Nanobody design against the LeuA allosteric domain of Gordonia

The site on the allosteric (dimerisation) domain of Gordonia 2-isopropylmalate synthase LeuA posed a mixed chemical problem. A strand and neighbouring helix offered greasy side chains alongside backbone groups able to form hydrogen bonds, with acidic residues nearby and a tryptophan-bearing loop to one side. A binder had to cover the nonpolar surface without stranding the polar groups. All structures and binding effects here were predicted by computation, and none is an experimental finding.

Target sequence: MRSIQIHPTSLTPYGHGVRRLPTWFPPEAATMTTASFNNTYAPTGAISLDDLRIEPSAADMVRCTANVTVAARTVSLEATAAGTIGAMTSMLYDIGAGVEIMSFYQQTEGAEIITYLLCDRDGDRCWSYGRGRTGDESAVNALISGANQLAKN

Starting nanobody: QVQLVESGGGLVQAGGSLRLSCAASGNIRKTYIMGWYRQTPGSQRELVATILTINGKDAGNTNYVDSVKGRFTISGDNAKNTVYLQMSSLKPEDTAVYYCNLREFPDDPGEPYNYWGQGTQVTVSS

In silico complex, binder last:
Amino acid sequence: MRSIQIHPTSLTPYGHGVRRLPTWFPPEAATMTTASFNNTYAPTGAISLDDLRIEPSAADMVRCTANVTVAARTVSLEATAAGTIGAMTSMLYDIGAGVEIMSFYQQTEGAEIITYLLCDRDGDRCWSYGRGRTGDESAVNALISGANQLAKN
Amino acid sequence: QVQLVESGGGLVQAGGSLRLSCAASGNIRKTYIMGWYRQTPGSQRELVATILTINGKDAGNTNYVDSVKGRFTISGDNAKNTVYLQMSSLKPEDTAVYYCNLREFPDDPGEPYNYWGQGTQVTVSS
Repeated sequence: MRSIQIHPTSLTPYGHGVRRLPTWFPPEAATMTTASFNNTYAPTGAISLDDLRIEPSAADMVRCTANVTVAARTVSLEATAAGTIGAMTSMLYDIGAGVEIMSFYQQTEGAEIITYLLCDRDGDRCWSYGRGRTGDESAVNALISGANQLAKN
Repeated sequence: QVQLVESGGGLVQAGGSLRLSCAASGNIRKTYIMGWYRQTPGSQRELVATILTINGKDAGNTNYVDSVKGRFTISGDNAKNTVYLQMSSLKPEDTAVYYCNLREFPDDPGEPYNYWGQGTQVTVSS
């Protein structure tokens, strides 16, 4: 007989309430099941990130390279920017899937970082969410989710 | 408490160029969207261009109104909390008061704070 430890997944690292979303995020999201939340705000789509590499570059820039699968075809993308989110934005624009970030929030949840975005493409908007071990990874995942949600225009 | 100081407006002939700048001072958080809105008399302010800064560094996610894409470029100097709007191929319909805006996101969930400059007039003669 193994014992099972129930881990509370709803606690915040800084104390108040069960789970706090940014005020600009839909309030109904706070009560969704995990499956419904992920399906709504982090859906899979035509674009998936297979690999992302981040290297320092001159003048405090970063050089990012990514392997991205778009509708079953893998492409190699590259951009240099002041940071990883700027580089990923440029790479998404290069494949016609660019989105703009209108609101941004990150929080720590255990060993992971969570990013919430409000995304815009040509006046169409969506909320998106991503997870990662770093702030950059979670923000990139949230951005790709936003791109996937808005690509069906 | 954040203060915004715009400069660079003025009168220019159609087809000409101007460069606006906006410097933010005070106690500014590390994550914010900064940029420019414009307004003509009798109209609401409209977004012109914005740029996102994350953790004091990351810039490059930008937003432009369609009518200025390809003609205007926003850029930032994060060390000075300053943004620039390079305006090229100016048209008479670009004539407006241009306002700097800084939209600050708190460290915990909450409403973003908005700060506005006093505005600078841009006039494009035909």

Numbering runs sequentially along each chain and follows no antibody scheme. Mutations always refer to the binder. Each trial was made on, and compared with, the best design so far, called the reference.

In the starting model, CDR1 residues T31 and I33 rested on target F104 and M102. In CDR2, L52 met target I101, I54 met target I85 and F104, and D58 hydrogen-bonded to the backbone of target I85 and G86. Framework N61 bonded to target T89 and the backbone of V99 and I101, while CDR3 stretched from target S103 to W24.

In the first trial, the binder with D107E and P109S in CDR3 was predicted to be a far weaker hit than the reference. D107 had only grazed target Y105, whereas P109 had lain against target R20, L21 and Y105. The variant could not be placed reliably, so its contacts were unknown. Losing the proline ring or lengthening the acid might have unsettled the loop, but the two effects could not be separated.

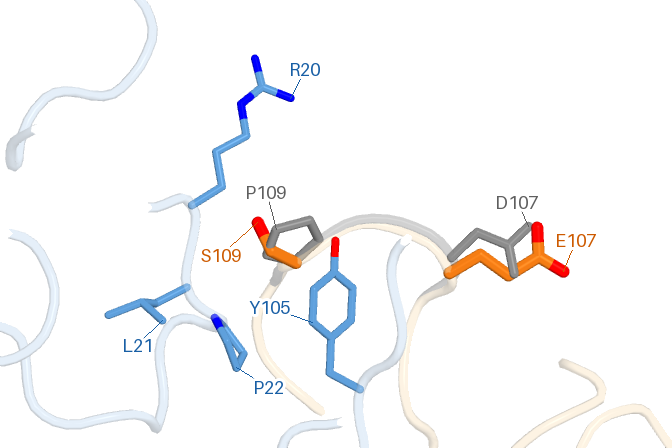
D107E and P109S near target R20, L21, P22 and Y105, with old side chains in gray, new ones in orange and target residues in blue. Throughout, dashed lines are the polar contacts of just the one model drawn; the description keeps to bonds found in a majority of the models.

With P106G and D107N in place, the binder appeared in the model to underperform the reference badly. Both original CDR3 residues had made only glancing contact with target Y105, and no dependable pose emerged for the variant. Such marginal contacts did not explain the drop. Added flexibility or the lost charge may have altered the loop's shape.

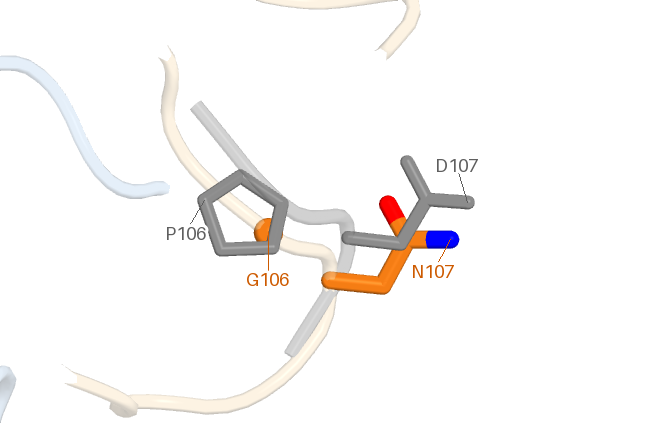
Close-up of P106G and D107N, with no target residue near enough to be drawn.

G110Q with E111T, also in CDR3, left a much weaker predicted binder. The backbone of G110 had hydrogen-bonded to target T23, which E111 brushed. The variant's placement was uncertain. Glycine can adopt backbone angles that glutamine disfavors, which might have mattered here, although E111T could equally have contributed.

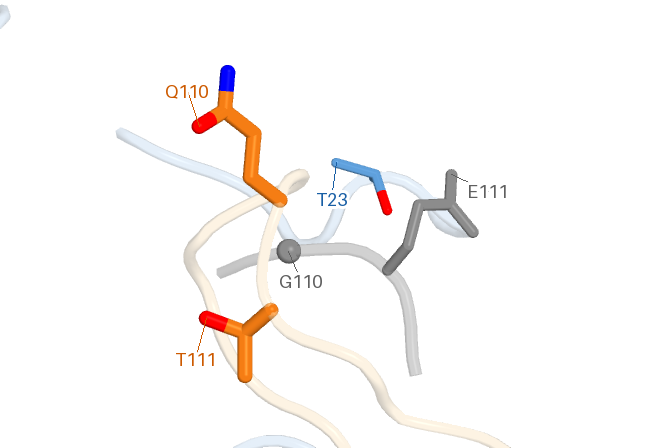
G110Q and E111T beside target T23, with the variant laid onto the earlier design's pose.

The computed effect of T31N in CDR1 and I54V in CDR2 was a large improvement, and the pair became the reference. N31 still touched target F104, and V54 kept contact with both target I85 and F104. The gains lay elsewhere: binder A59 settled against target I85 and formed a backbone hydrogen bond with G86, and binder R103 bonded to target S103. Binder P109 lost touch with target L21. The smaller valine may have let CDR2 sit closer to the helix, but neither mutation was tested alone.

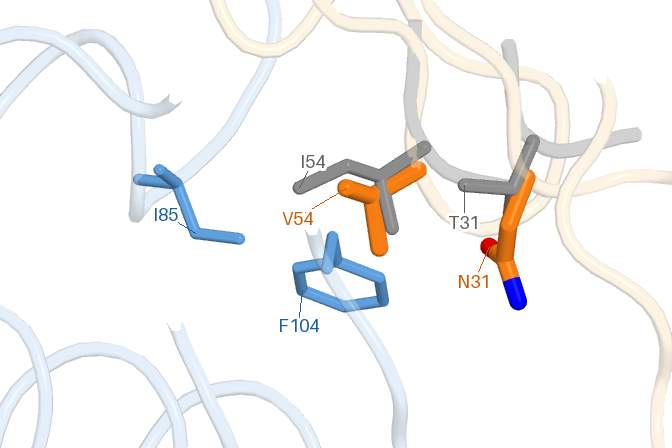
T31N and I54V with target I85 and F104.

The binder with V54S was modelled as a far weaker hit than the reference. Serine still reached target F104 but no longer I85, and the bond from binder R103 to target S103 disappeared. This single mutation suggested that position 54 needed enough nonpolar bulk to bridge the two hydrophobic target residues, which a small hydroxyl side chain could not supply.

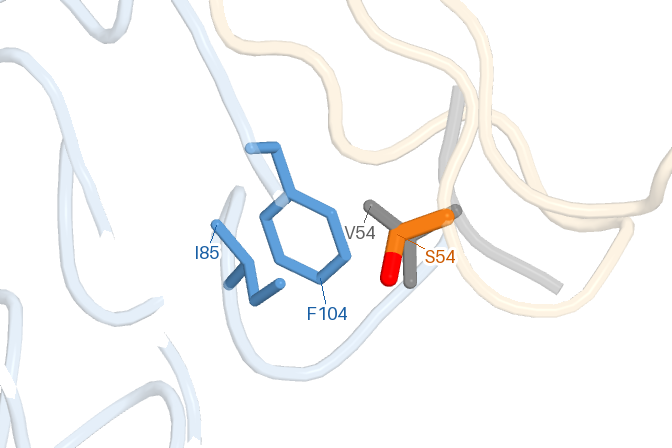
V54S with target I85 and F104.

With D108G and P109N in CDR3, the binder was predicted to fall well short of the reference. Position 108 remained at the fringe of target Y105, while N109 exchanged the proline's contact with that ring for faint ones with target L21 and T23. Further along, binder E111 lost its hydrogen bond and packing with target T23, and binder P112 left target W24. This stretch of CDR3 seemed to have loosened, through either mutation or both.

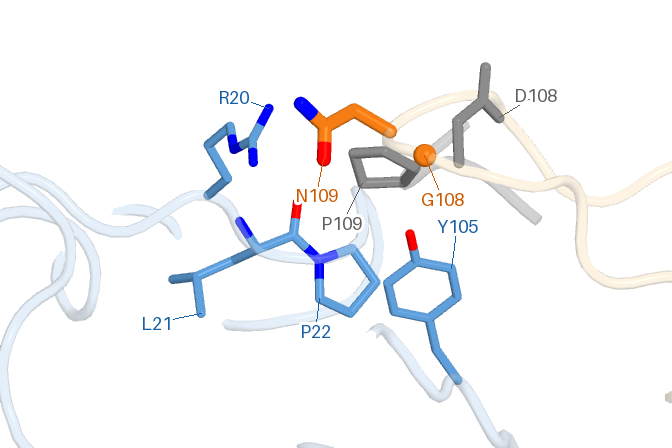
D108G and P109N near target R20, L21, P22 and Y105.

R103F with E111N left the binder much weaker in the prediction. Within CDR3, R103 had hydrogen-bonded to target S103 and the backbone of M102, and E111 to target T23. No trustworthy pose was found for the variant. A phenyl ring cannot replace arginine's hydrogen bonds, and asparagine has less reach than glutamate, so either change could have removed an anchor.

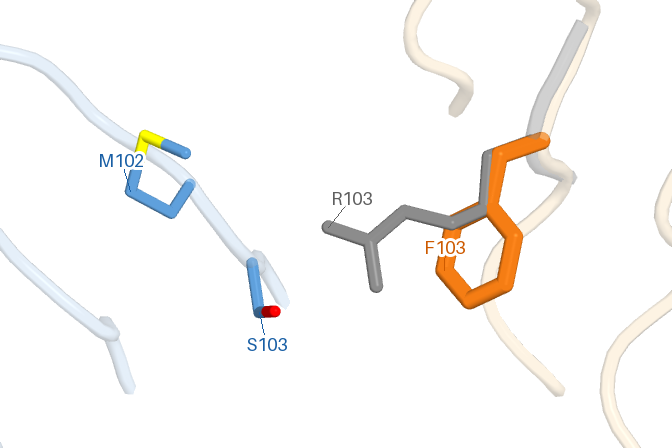
R103F beside target M102 and S103, with the variant laid onto the earlier design's pose.

The predicted effect of P109G alone was an improvement, and it was carried forward. The proline's contact with target Y105 gave way to a backbone-to-backbone hydrogen bond with target T23, while binder E111 stopped packing against that threonine. Replacing proline frees an amide NH and relaxes the backbone, which may have allowed the new bond. Serine and asparagine also have that NH, so the earlier losses may have come from their side chains or from the accompanying mutations.

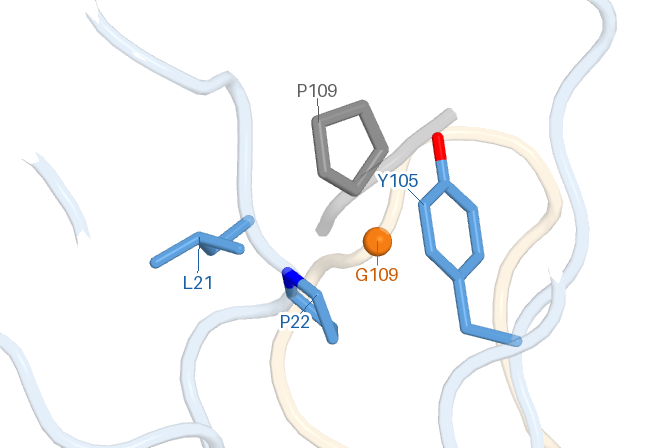
P109G near target L21, P22 and Y105.

The binder with G109L was computed to be a comparable hit to the reference, which kept its glycine. Leucine preserved the backbone bond to target T23 and added contacts with target R20, L21, P22 and Y105, and the backbone of binder D107 bonded to target Y105. The extra contact brought no clear benefit. Since two such different residues fared alike, their shared backbone bond probably counted for more than side-chain burial.

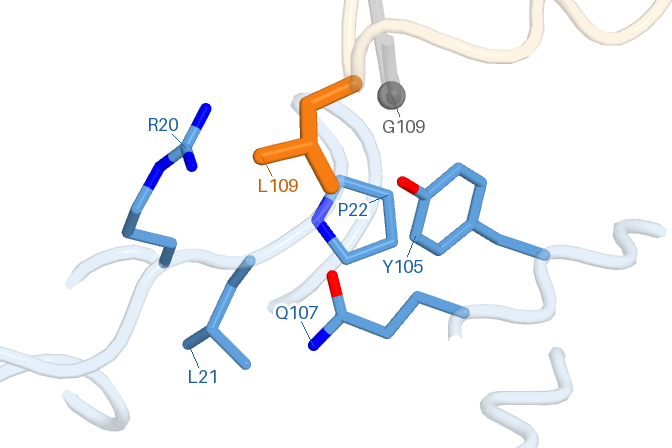
G109L among target R20, L21, P22, Y105 and Q107.

With V54W and N55I in CDR2, the modelled binder underperformed the reference by a wide margin. V54 had rested on target F104, and N55 had skimmed target Q106. The variant had no reliable placement. Tryptophan may have been too large for a space that suited valine, though the branched, nonpolar isoleucine could also have disturbed the loop.

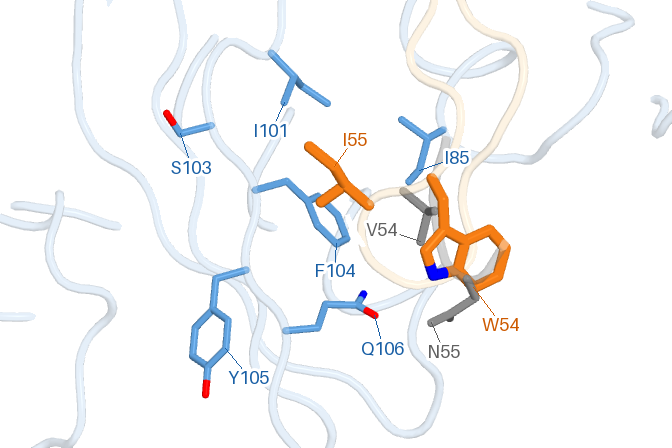
V54W and N55I near target I85, I101 and S103 through Q106, with the variant laid onto the earlier design's pose.

F105W in CDR3 left a far weaker predicted binder. Phenylalanine had covered target S103 and F104, whereas tryptophan kept S103 and met target W24 in place of F104. CDR2 contacts changed too. Binder D58 moved from target A82 to G83 and gained bonds to the backbone of T84 and I85, while binder A59 lost its contacts with target I85 and G86. The larger ring apparently shifted the fit across the interface, at a cost the new bonds did not repay.

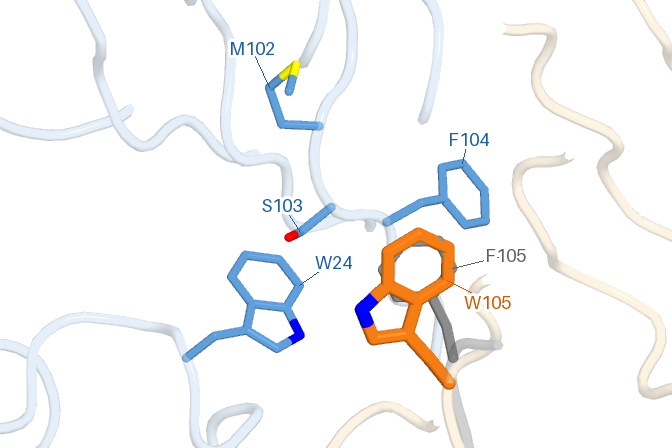
F105W with target W24, M102, S103 and F104.

The expected effect of R103L and D107W in CDR3 was a large reduction in binding. R103 had supplied hydrogen bonds to target M102 and S103, while D107 had sat at the edge of target Y105. The variant's position could not be settled. As with phenylalanine, a nonpolar side chain at 103 could not make those bonds, but the bulky tryptophan was another possible cause.

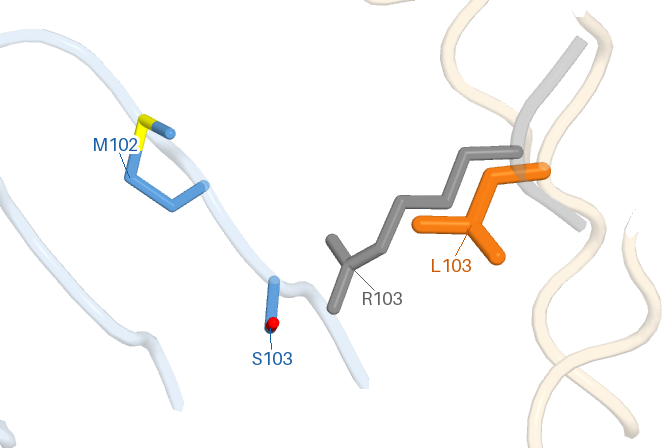
R103L beside target M102 and S103.

The binder with N55R in CDR2 and P112L in CDR3 was predicted to be a much weaker hit, and it adopted a different pose. N55 had lightly touched target Q106, but R55 found no consistent partner. P112 had lain on target W24, whereas L112 met target F104 and hydrogen-bonded to its backbone. Proline against the indole ring may have helped hold the original orientation, although its role was not isolated.

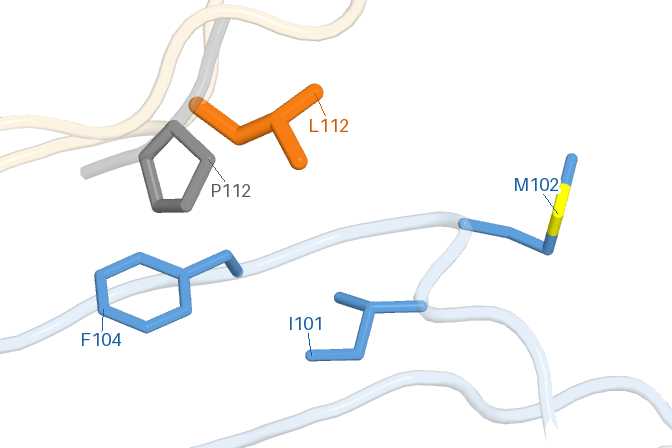
P112L near target I101, M102 and F104, with the earlier binder laid onto the variant's pose.

With A59N in CDR2, the binder appeared in the prediction to outbind the reference, and so replaced it. Alanine had contacted target I85 and shared a backbone hydrogen bond with G86, while asparagine only brushed target A82 and G86. The contacts did not explain the gain. Asparagine's affinity for turn conformations might have helped the loop's shape.

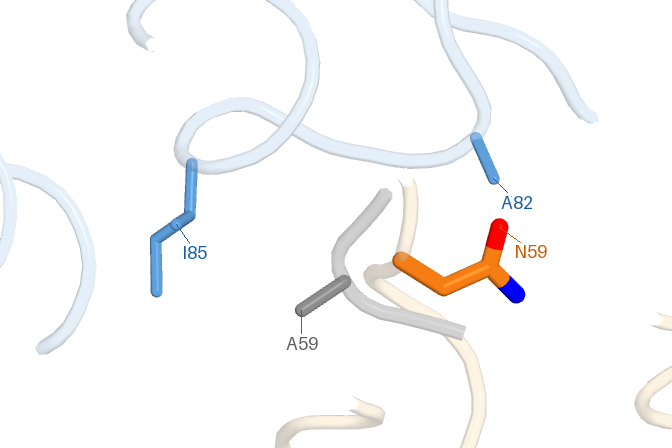
A59N near target A82 and I85.

I33L in CDR1 left an equally good predicted binder, and the reference stood. Leucine lay against target M102 as isoleucine had. In the framework, N63 gained contact with target M102 and K69 formed a salt bridge with target D122, without a net benefit. The flexible methionine seemed to accept either aliphatic shape.

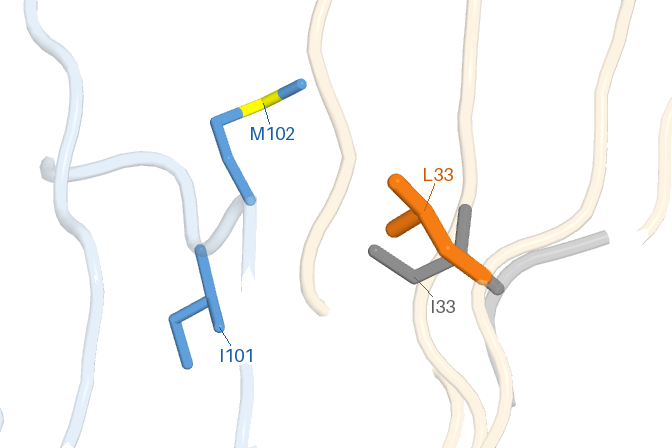
I33L with target I101 and M102.

The modelled effect of N59A in CDR2 with E104D in CDR3 was a large reduction. The restored alanine contacted target I85 and formed backbone bonds with target G83 and G86, while binder N61 lost its packing against target T89. Neither acid at binder position 104 touched the target consistently. Undoing A59N probably accounted for part of the loss, and the shorter aspartate may have added to it by altering CDR3 internally.

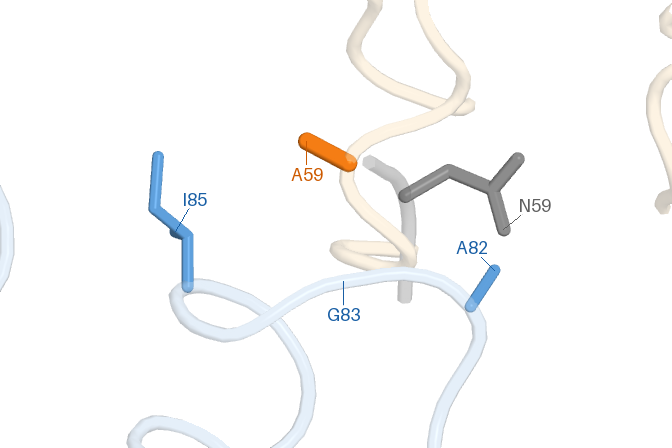
N59A near target A82, G83 and I85.

The best design overall carried T31N, I54V, A59N and P109G. It was predicted to bind far better than the starting nanobody, with a confidently modelled interface.

Final nanobody: QVQLVESGGGLVQAGGSLRLSCAASGNIRKNYIMGWYRQTPGSQRELVATILTVNGKDNGNTNYVDSVKGRFTISGDNAKNTVYLQMSSLKPEDTAVYYCNLREFPDDGGEPYNYWGQGTQVTVSS

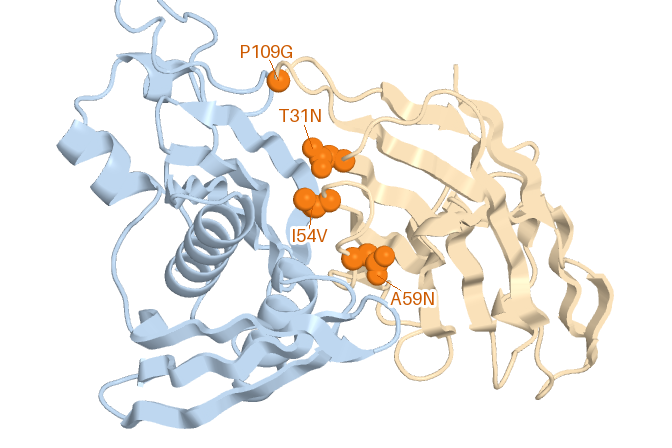
The final complex, with the target in pale blue, the binder in pale orange and side chains that differ from the start as orange spheres.

The predictions favored a binder that covered the target's hydrophobic residues with moderately sized side chains: a compact aliphatic residue at 54 against target I85 and F104, isoleucine or leucine at 33 against target M102, and phenylalanine at 105 over target S103 and F104. Binder N31 on target F104, L52 on target I101 and P112 on target W24 completed that cover. Hydrogen bonds came from binder D58 to the backbone of target T84 through G86, despite the nearby like charge of target D136, and from binder N61 to target T89, V99 and I101, though neither position was varied. Binder R103 bonded to the backbone of target M102, and target T23 engaged binder E111 and the backbone at 109, where glycine or leucine served. Asparagine was favored over alanine at 59.

The clearest substitutions to avoid were serine at 54 and tryptophan at 105. With less certainty, because they came in pairs, the predictions also argued against tryptophan at 54, nonpolar residues at 103, and changes to CDR3 positions 104, 106 to 108 and 110 to 112, even where those residues hardly met the target.